The binder covers a broad, mostly helical face of the bacterial toxin YhaV. At one end, strands and helices meet in a hydrophobic hollow; toward the other, small nonpolar residues lie among lysines, an arginine and a tyrosine. The binder, an 85-residue miniprotein, lays its first and third helices across this surface.

Target sequence: MHNQAMEINGWTLLAHPLILQQIQALTDQVVLLRRKDPAGYKSKNATKRLAAINKLMFDVIPQDPARVEFGQGDTLGGEFSHWFRAKFFQQYRLFFRYNLKSRIIIYAWVNDDKELRAYESKTDAYRMFRKMLKSGEPPDNWQALCEASGKVAAEELP

Starting binder sequence: MKKYEGMSSSEIFSILSTLFYELHVEFDNINPDEYKEDDEELLSAFKIFVNTYRKNDDFKDNSFYGNFYKLALLFIEDLEEKLKQ

Modelled complex:
């Protein structure tokens, strides 16, 4: 095994299947948009959203996932204060967690225009994600979240 | 080319994701000719990234990192076309 794990600023980055499916679908959409209109695809909403998500996941968040602007406080409920989110384009939230001991960041979910009746306010993104957490998908337990995102649970994880 | 020499693959990846965002978000309002000198350095950096990860299993199609690798290939094509003008 000569491949080393990819790290960005000392962080291992994982994606829960929920957000991975969203990224895959959005990436495929952008590829098709470019195929149809190579000169104009960069201005499309899907392309701009994908670019913003990639910037957050691979640059902005790994610089320091503990930054104050990522904290949502008790908006998801006090039991979920260990969940964070990054805002983009005013209405979108990328939800994630991190663990300082393991140096792992796990991206979980982005609210989307297609979840429509909830898009009238930013509060609906938090209400939806709280509902998802309460249902167990994504898992709130750190070990379960790591396992769901492709990482084998370690005994020393919190 | 020299601007990006000696950087780790993860540093290059982080820089390219930021540049990808900036080019896509700000391109609508910016004269393309203002970036011409930087475009050759950007193209070189994207080619280094793609060559570095071409055979890495973590960058397979439809994987987490593979989705960004796919976009990097598209961006290389865009930059090559831009620089021919």
């Amino acid at each position: 095994m000569h491949n080393q794990a990819m790290e960005i600023n000392g962080w291992t980055l994982l994606a829960h299947p929920l957000i991975l499916q969203q990224i895959q679908a959005l990436t495929d959409q952008v590829v098709l948009l470019r195929r149809k209109d190579p000169a104009g695809y960069k201005s499309k909403n899907a392309t701009k959203r994908l670019a913003a998500i990639n910037k957050l996941m691979f640059d902005v968040i790994p610089q320091d996932p503990a930054r104050v602007e990522f904290g949502q406080g008790d908006t998801l409920g006090g039991e979920f204060s260990h969940w964070f989110r990054a805002k983009f384009f005013q209405q979108y939230r990328l939800f994630f967690r991190y663990n300082l001991k393991s140096r792992i960041i796990i991206y979980a979910w982005v609210n989307d225009d297609k979840e429509l009746r909830a898009y009238e306010s930013k509060t609906d993104a938090y209400r939806m994600f709280r509902k998802m957490l309460k249902s167990g998908e994504p898992p709130d337990n750190w070990q379960a979240l790591c396992e769901a995102s492709g990482k084998v649970a370690a005994e020393e994880l919190p | 080319m020299k601007k990006y020499e000696g950087m780790s693959s993860s540093e290059i990846f982080s820089i390219l994701s930021t540049l990808f965002y900036e080019l896509h978000v700000e391109f609508d309002n910016i004269n393309p000719d203002e970036y011409k000198e930087d475009d050759e350095e950007l193209l070189s950096a994207f080619k280094i990234f793609v060559n570095t990860y071409r055979k890495n299993d973590d960058f397979k199609d439809n994987s987490f990192y593979g989705n960004f690798y796919k976009l990097a290939l598209l961006f290389i094509e865009d930059l090559e076309e831009k620089l021919k003008q």

Every structure here is a computed model, and every verdict on binding comes from a prediction, with nothing measured. Each candidate is made from, and compared with, the best design so far, which I call the parent sequence.

We begin with phenylalanine 64 to tyrosine, in the binder's third helix. Phe64 sits in the hollow, against the target's Leu13, Leu14, Ala15, Ile23, Met57, Phe58 and Tyr107. With tyrosine in place, the binder is predicted to fall far short of the parent sequence. No reliable docking emerges. The only addition is a hydroxyl, which probably finds neither room nor a good hydrogen-bonding partner in so greasy a pocket.

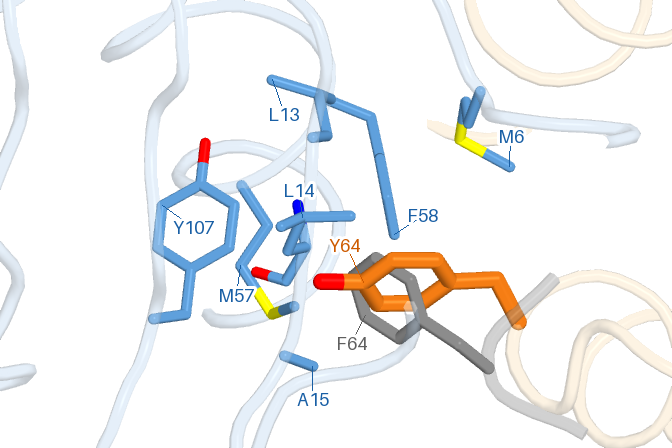
Phenylalanine 64 to tyrosine among the target's Leu13, Met57, Phe58 and Tyr107, with the old side chain gray, the new one orange and target residues blue. In every panel, a dashed line is a polar contact in that particular model; some don't hold up in repeat predictions, and the text doesn't count them.

Farther along that helix comes leucine 74 to tryptophan, where the leucine rests on the target's Val31 and Arg34. This substitution renders the modelled binder far less sticky toward the target. Its placement becomes uncertain, and I suspect the indole is too bulky to fit between the two helices.

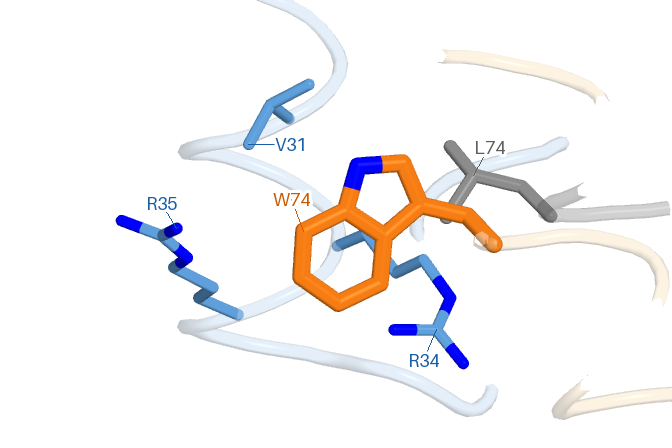
Leucine 74 to tryptophan beside the target's Val31, Arg34 and Arg35.

The next candidate combines phenylalanine 13 to methionine with leucine 74 to isoleucine. Phe13, in the first helix, touches the target's Met6, Ile8 and Phe58, while Leu74 meets Val31 and Arg34. Following these substitutions, the binder is expected to bind more tightly. Met13 keeps Met6 and Phe58, and Ile74 lies against Arg34 and Tyr41. Both remain hydrophobic and may simply fit better, though I cannot credit either alone. This becomes the parent sequence.

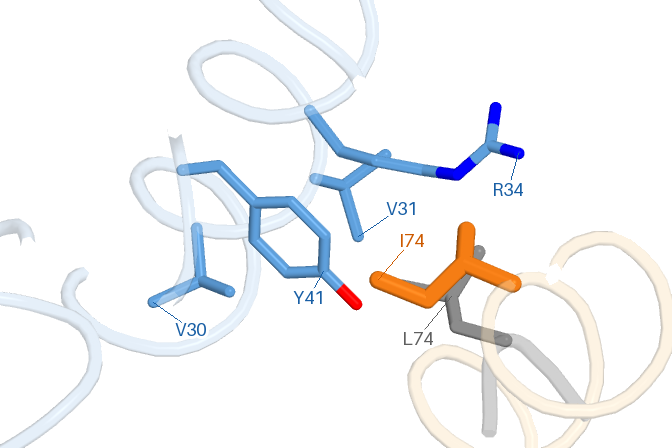
Leucine 74 to isoleucine with the target's Val30, Val31, Arg34 and Tyr41.

Threonine 18 to serine alters a first-helix residue that hydrogen-bonds to the target's Asp59. All told, the serine variant is predicted to bind about as well as the parent sequence. Ser18 preserves the hydrogen bond and nestles against Asp59, suggesting that threonine's methyl group is dispensable. The parent sequence keeps threonine.

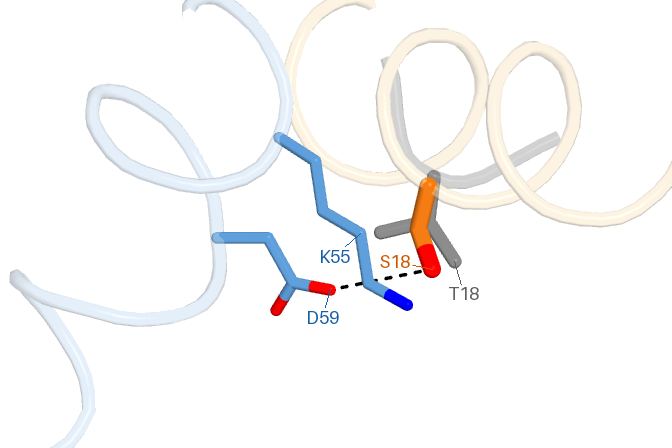
Threonine 18 to serine near the target's Lys55 and Asp59.

Now phenylalanine 20 to proline is paired with isoleucine 74 to leucine. The binder's Phe20 covers the target's Thr47, Leu50 and Ala51, and Ile74 contacts Arg34 and Tyr41. The computed result is poorer binding, so neither is kept. Pro20 reaches only Ala51, and Leu74 trades Tyr41 for Val31. Proline offers less surface and lacks the backbone NH that a helix needs, making it a plausible cause, but the return to leucine may contribute.

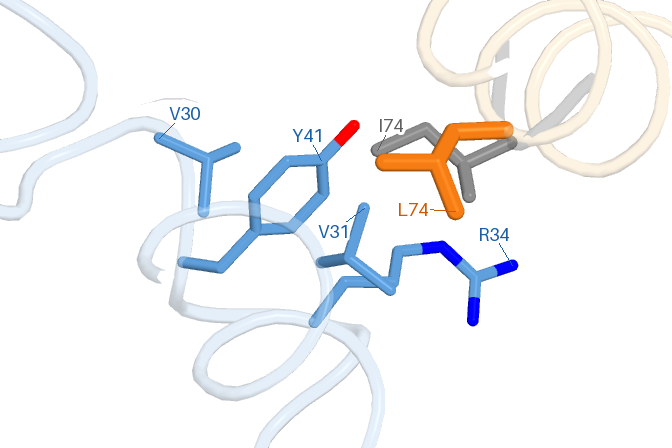
Isoleucine 74 to leucine alongside the target's Val30, Val31, Arg34 and Tyr41.

Isoleucine 74 to glutamine puts an amide in that same spot against the target's Arg34 and Tyr41. With glutamine present, the binder's predicted hold loosens drastically, and no trustworthy complex forms. Taken with the tryptophan result, this suggests that the site needs a side chain both nonpolar and moderate in size.

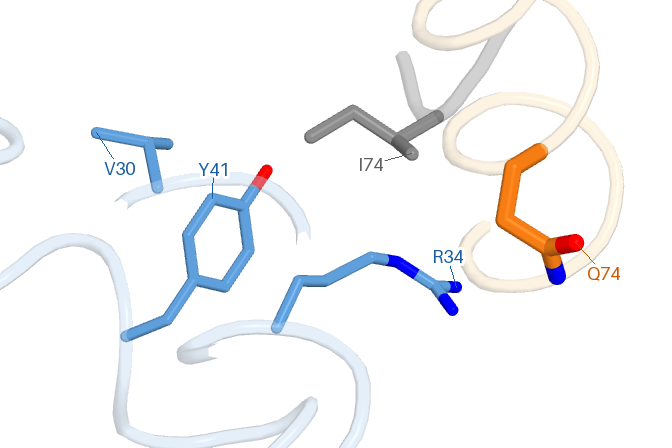
Isoleucine 74 to glutamine, overlaid on the parent's pose, near the target's Val30, Arg34 and Tyr41.

Glutamate 22 to lysine arrives together with glutamate 77 to asparagine. The binder's Glu22 has no stable partner on the target, whereas its Glu77 forms a salt bridge with Arg34. With both in place, the binder appears in the model to underperform the parent sequence. Lys22 also finds no partner, and Asn77 only grazes Arg34. The lost bridge may be responsible, although both substitutions also make the binder more positive opposite a basic patch.

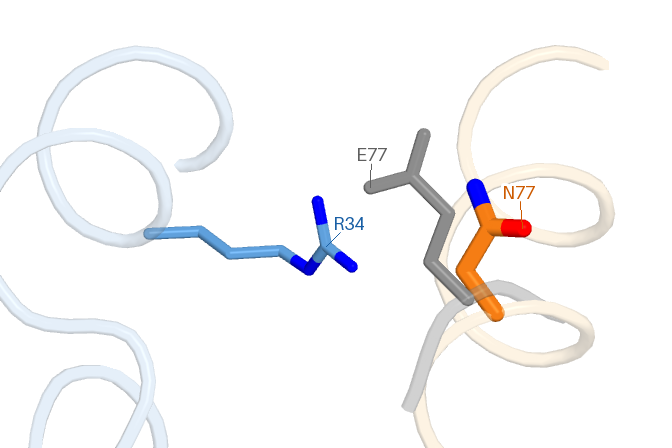
Glutamate 77 to asparagine opposite the target's Arg34.

In the loop before the binder's third helix, phenylalanine 59 to lysine replaces a ring that leans on the target's Gln4. The substitution leaves the modelled binder about as sticky as before. Lys59 makes no lasting contact, while the binder's Asn62 settles against the target's Leu20 and Gln24. This edge of the interface seems free to rearrange at little cost, and the parent sequence stays as it is.

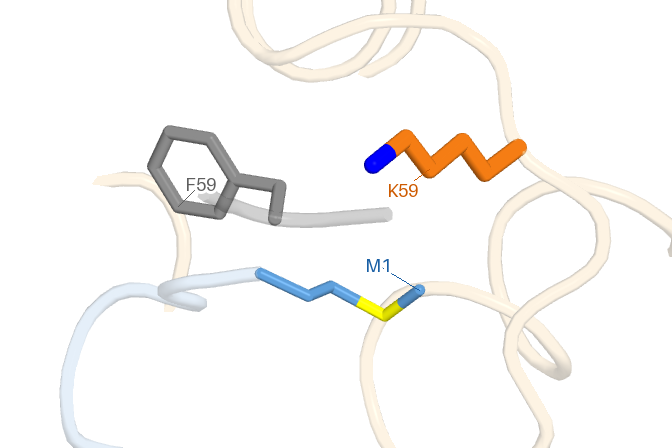
Phenylalanine 59 to lysine near the target's Met1, with the old binder overlaid on the new pose.

Aspartate 78 to asparagine concerns the far end of the third helix, where Asp78 forms a salt bridge with the target's Arg34 and both hydrogen-bonds to and rests on Tyr41. After this substitution, the binder is expected to bind far less tightly. The model cannot place it with confidence. Since asparagine is nearly the same shape as aspartate, the likely loss is the carboxylate, with its charge and its strength as a hydrogen-bond acceptor.

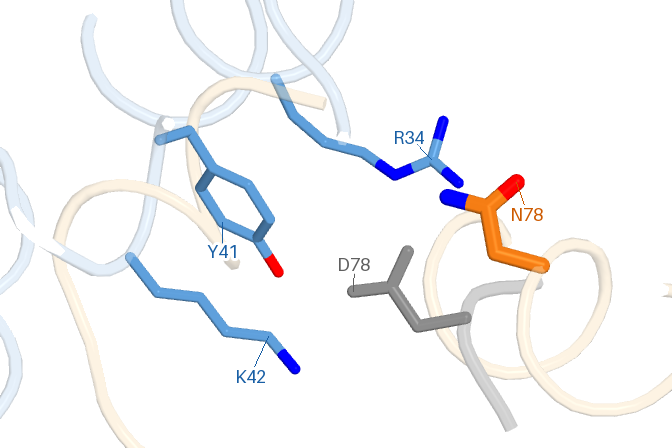
Aspartate 78 to asparagine, overlaid on the parent's pose, with the target's Arg34, Tyr41 and Lys42.

Tyrosine 65 to lysine changes the neighbor of the binder's Phe64, a ring lying on the target's Gln4 and Met6. Overall, the lysine variant is predicted to bind more strongly, and it becomes the parent sequence. Lys65 retains only Met6, but the binder's Phe64 picks up the target's Ile23, and its Leu71 picks up Val30. A slimmer side chain may let the helix seat better, though other contacts disappear and the gain is not fully explained.

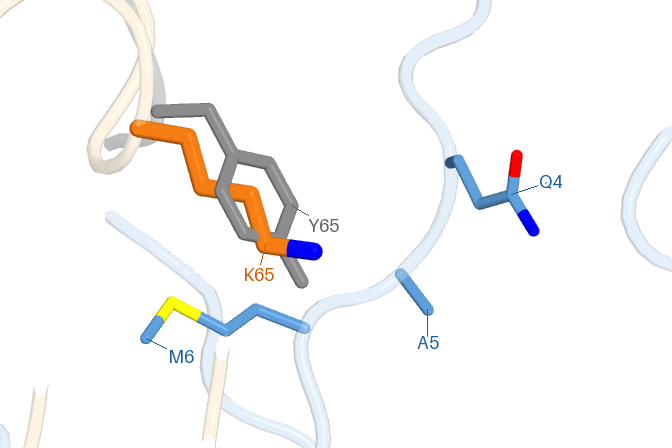
Tyrosine 65 to lysine beside the target's Gln4, Ala5 and Met6.

Midway along the third helix, leucine 71 to serine shortens a side chain that fits against the target's Thr27, Val30 and Leu50. The prediction is much poorer binding. Ser71 merely brushes Thr27, Leu50 and Asn54, and the binder's Asp78 loses a salt bridge to the target's Lys42. A small polar residue probably leaves a gap where leucine buried nonpolar surface.

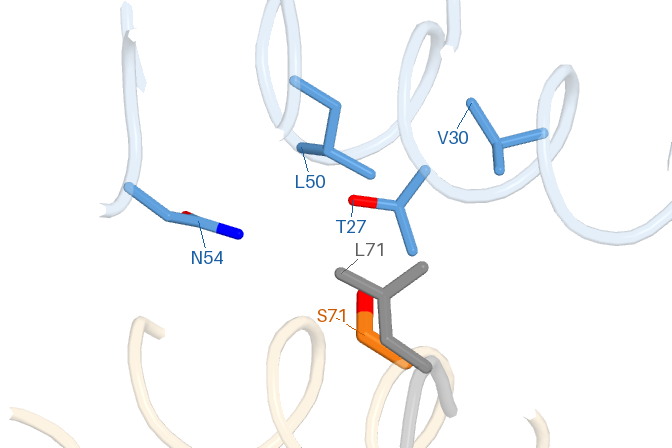
Leucine 71 to serine among the target's Thr27, Val30, Leu50 and Asn54.

Another candidate joins asparagine 62 to leucine with glutamate 77 to tyrosine. The binder's Asn62 lies against the target's Leu20 and Gln24, and Glu77 pairs with Arg34. Once these are present, the binder's computed grip weakens sharply, leaving no dependable pose to inspect. Leucine might disturb the loop leading into the helix, and tyrosine exchanges a charge for bulk, but their effects cannot be separated.

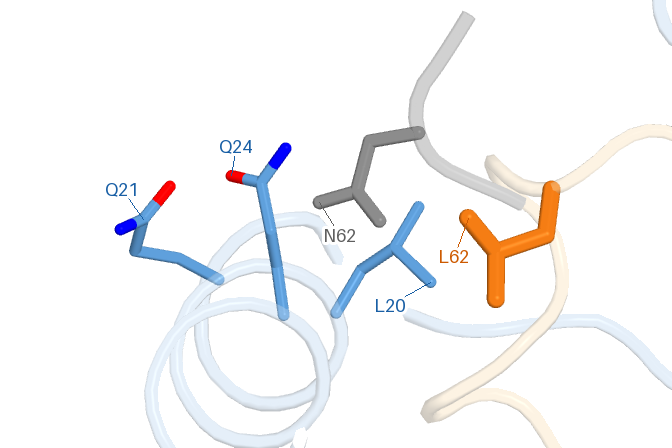
Asparagine 62 to leucine, overlaid on the parent's pose, near the target's Leu20, Gln21 and Gln24.

Back on the first helix is histidine 24 to isoleucine. In the parent sequence, His24 touches only the target's Lys42. With isoleucine in place, the binder is predicted to outbind its parent. Ile24 contacts Lys42, Thr47, Lys48 and Ala51, and the binder's Asp28 regains a salt bridge to Lys48 seen in the starting design. Lysine stems and methyl groups make a largely nonpolar seat, which presumably suits isoleucine better than imidazole. This is the new parent sequence.

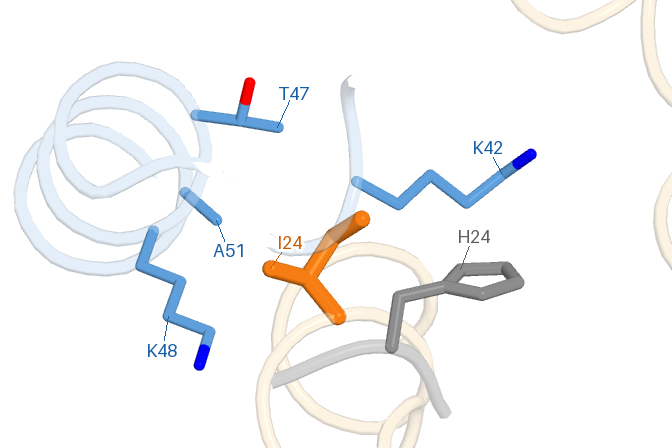
Histidine 24 to isoleucine with the target's Lys42, Thr47, Lys48 and Ala51.

At the start of that helix, serine 9 to phenylalanine accompanies serine 10 to glycine. Ser9 has no consistent target contact, while Ser10 touches the target's Met6. The pair makes the modelled binder less sticky. Phe9 gains no partner, and Gly10 only skims the target's Met6, Glu7 and Ile8. Glycine may loosen the helix, and the ring seems to add hydrophobic surface with nothing to bury it against; either could account for the decline.

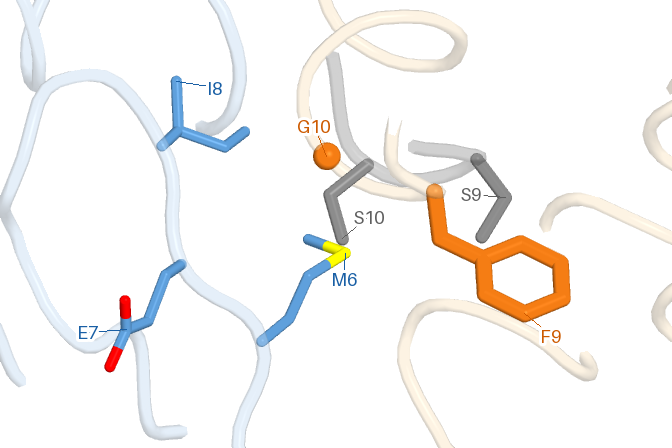
Serine 9 to phenylalanine and serine 10 to glycine near the target's Met6, Glu7 and Ile8.

Glutamate 77 to alanine is next combined with aspartate 78 to histidine. In this parent sequence Glu77 hardly reaches the target's Arg34, while Asp78 bridges to Arg34 and Lys42 and hydrogen-bonds to Tyr41. Following both substitutions, the binder is expected to bind less tightly. Ala77 is just as marginal, and His78 retains only a glancing contact with Lys42. Losing the Asp78 network is the likelier cause, in line with the asparagine result, though the contacts do not explain why the penalty is milder here.

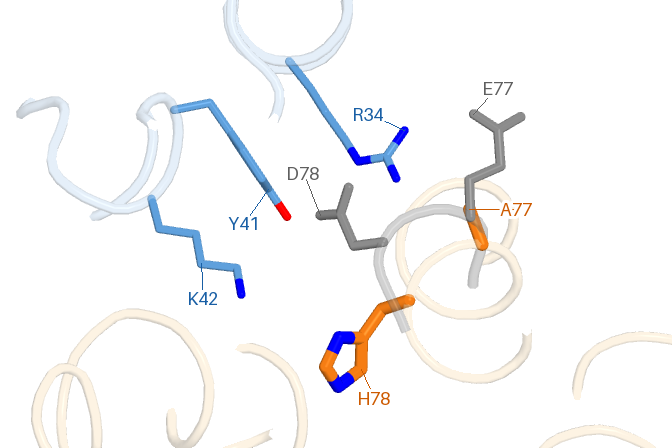
Glutamate 77 to alanine and aspartate 78 to histidine facing the target's Arg34, Tyr41 and Lys42.

Isoleucine 24 to glutamine revisits the binder residue seated among the target's Lys42, Thr47, Lys48 and Ala51. On balance, the glutamine variant is predicted to bind far more weakly. Gln24 keeps only Lys42, as histidine did, and the binder's neighboring Leu23 and Val25 lose their contacts with the target's Lys42 and Phe89. Both polar residues fare worse than isoleucine, supporting the idea that this seat rewards hydrophobic packing.

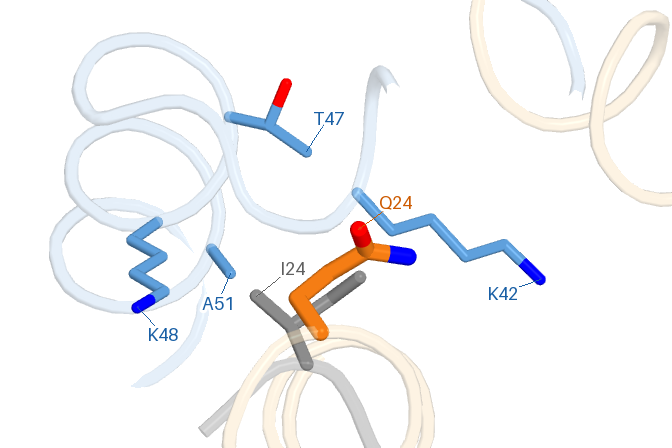
Isoleucine 24 to glutamine with the target's Lys42, Thr47, Lys48 and Ala51.

Serine 8 to threonine falls in the loop ahead of the binder's first helix, where the serine makes no persistent contact with the target. Predicted binding is essentially unaffected. Thr8 likewise stays clear of the target, so its extra methyl probably has nothing to act on, and serine is retained.

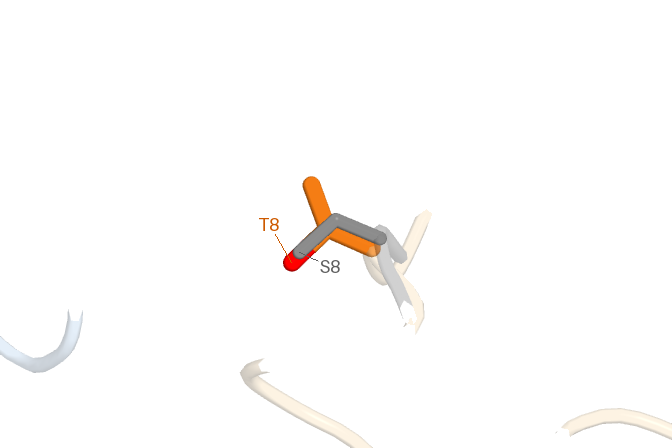
Serine 8 to threonine, with no target residue close enough to be drawn.

The best design overall is therefore the parent sequence carrying phenylalanine 13 to methionine, leucine 74 to isoleucine, tyrosine 65 to lysine and histidine 24 to isoleucine. Its interface is modelled with confidence, and it is predicted to bind far better than the starting binder.

Final binder sequence: MKKYEGMSSSEIMSILSTLFYELIVEFDNINPDEYKEDDEELLSAFKIFVNTYRKNDDFKDNSFKGNFYKLALIFIEDLEEKLKQ

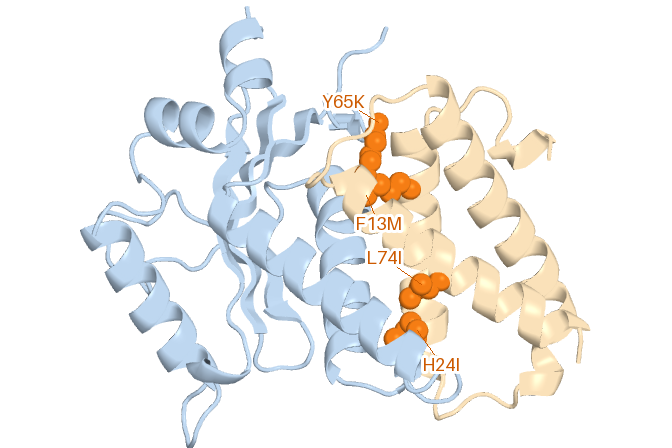
The whole final complex, with the target pale blue, the binder pale orange and side chains that differ from the start shown as orange spheres.

For this target, the predictions favor well-fitted nonpolar side chains with a carboxylate at one end. On the binder's third helix, that means phenylalanine at 64 in the hollow around the target's Met57 and Phe58, leucine at 71 against Leu50, a medium aliphatic residue such as isoleucine at 74, and aspartate at 78 to engage Arg34, Tyr41 and Lys42. On the first helix, they favor isoleucine at 24 between the target's lysines. Lysine is preferred to tyrosine at binder position 65, beside the target's Met6. Support for methionine at 13, phenylalanine at 20 and glutamate at 77 is less direct, coming only from paired substitutions, while binder positions 8, 18 and 59 tolerate the replacements tried.

What the predictions disfavor is a hydroxyl on the ring at 64, a small polar residue at 71, glutamine at 24 or 74, tryptophan at 74 and loss of the charge at 78, and, more tentatively, proline or glycine in the first helix.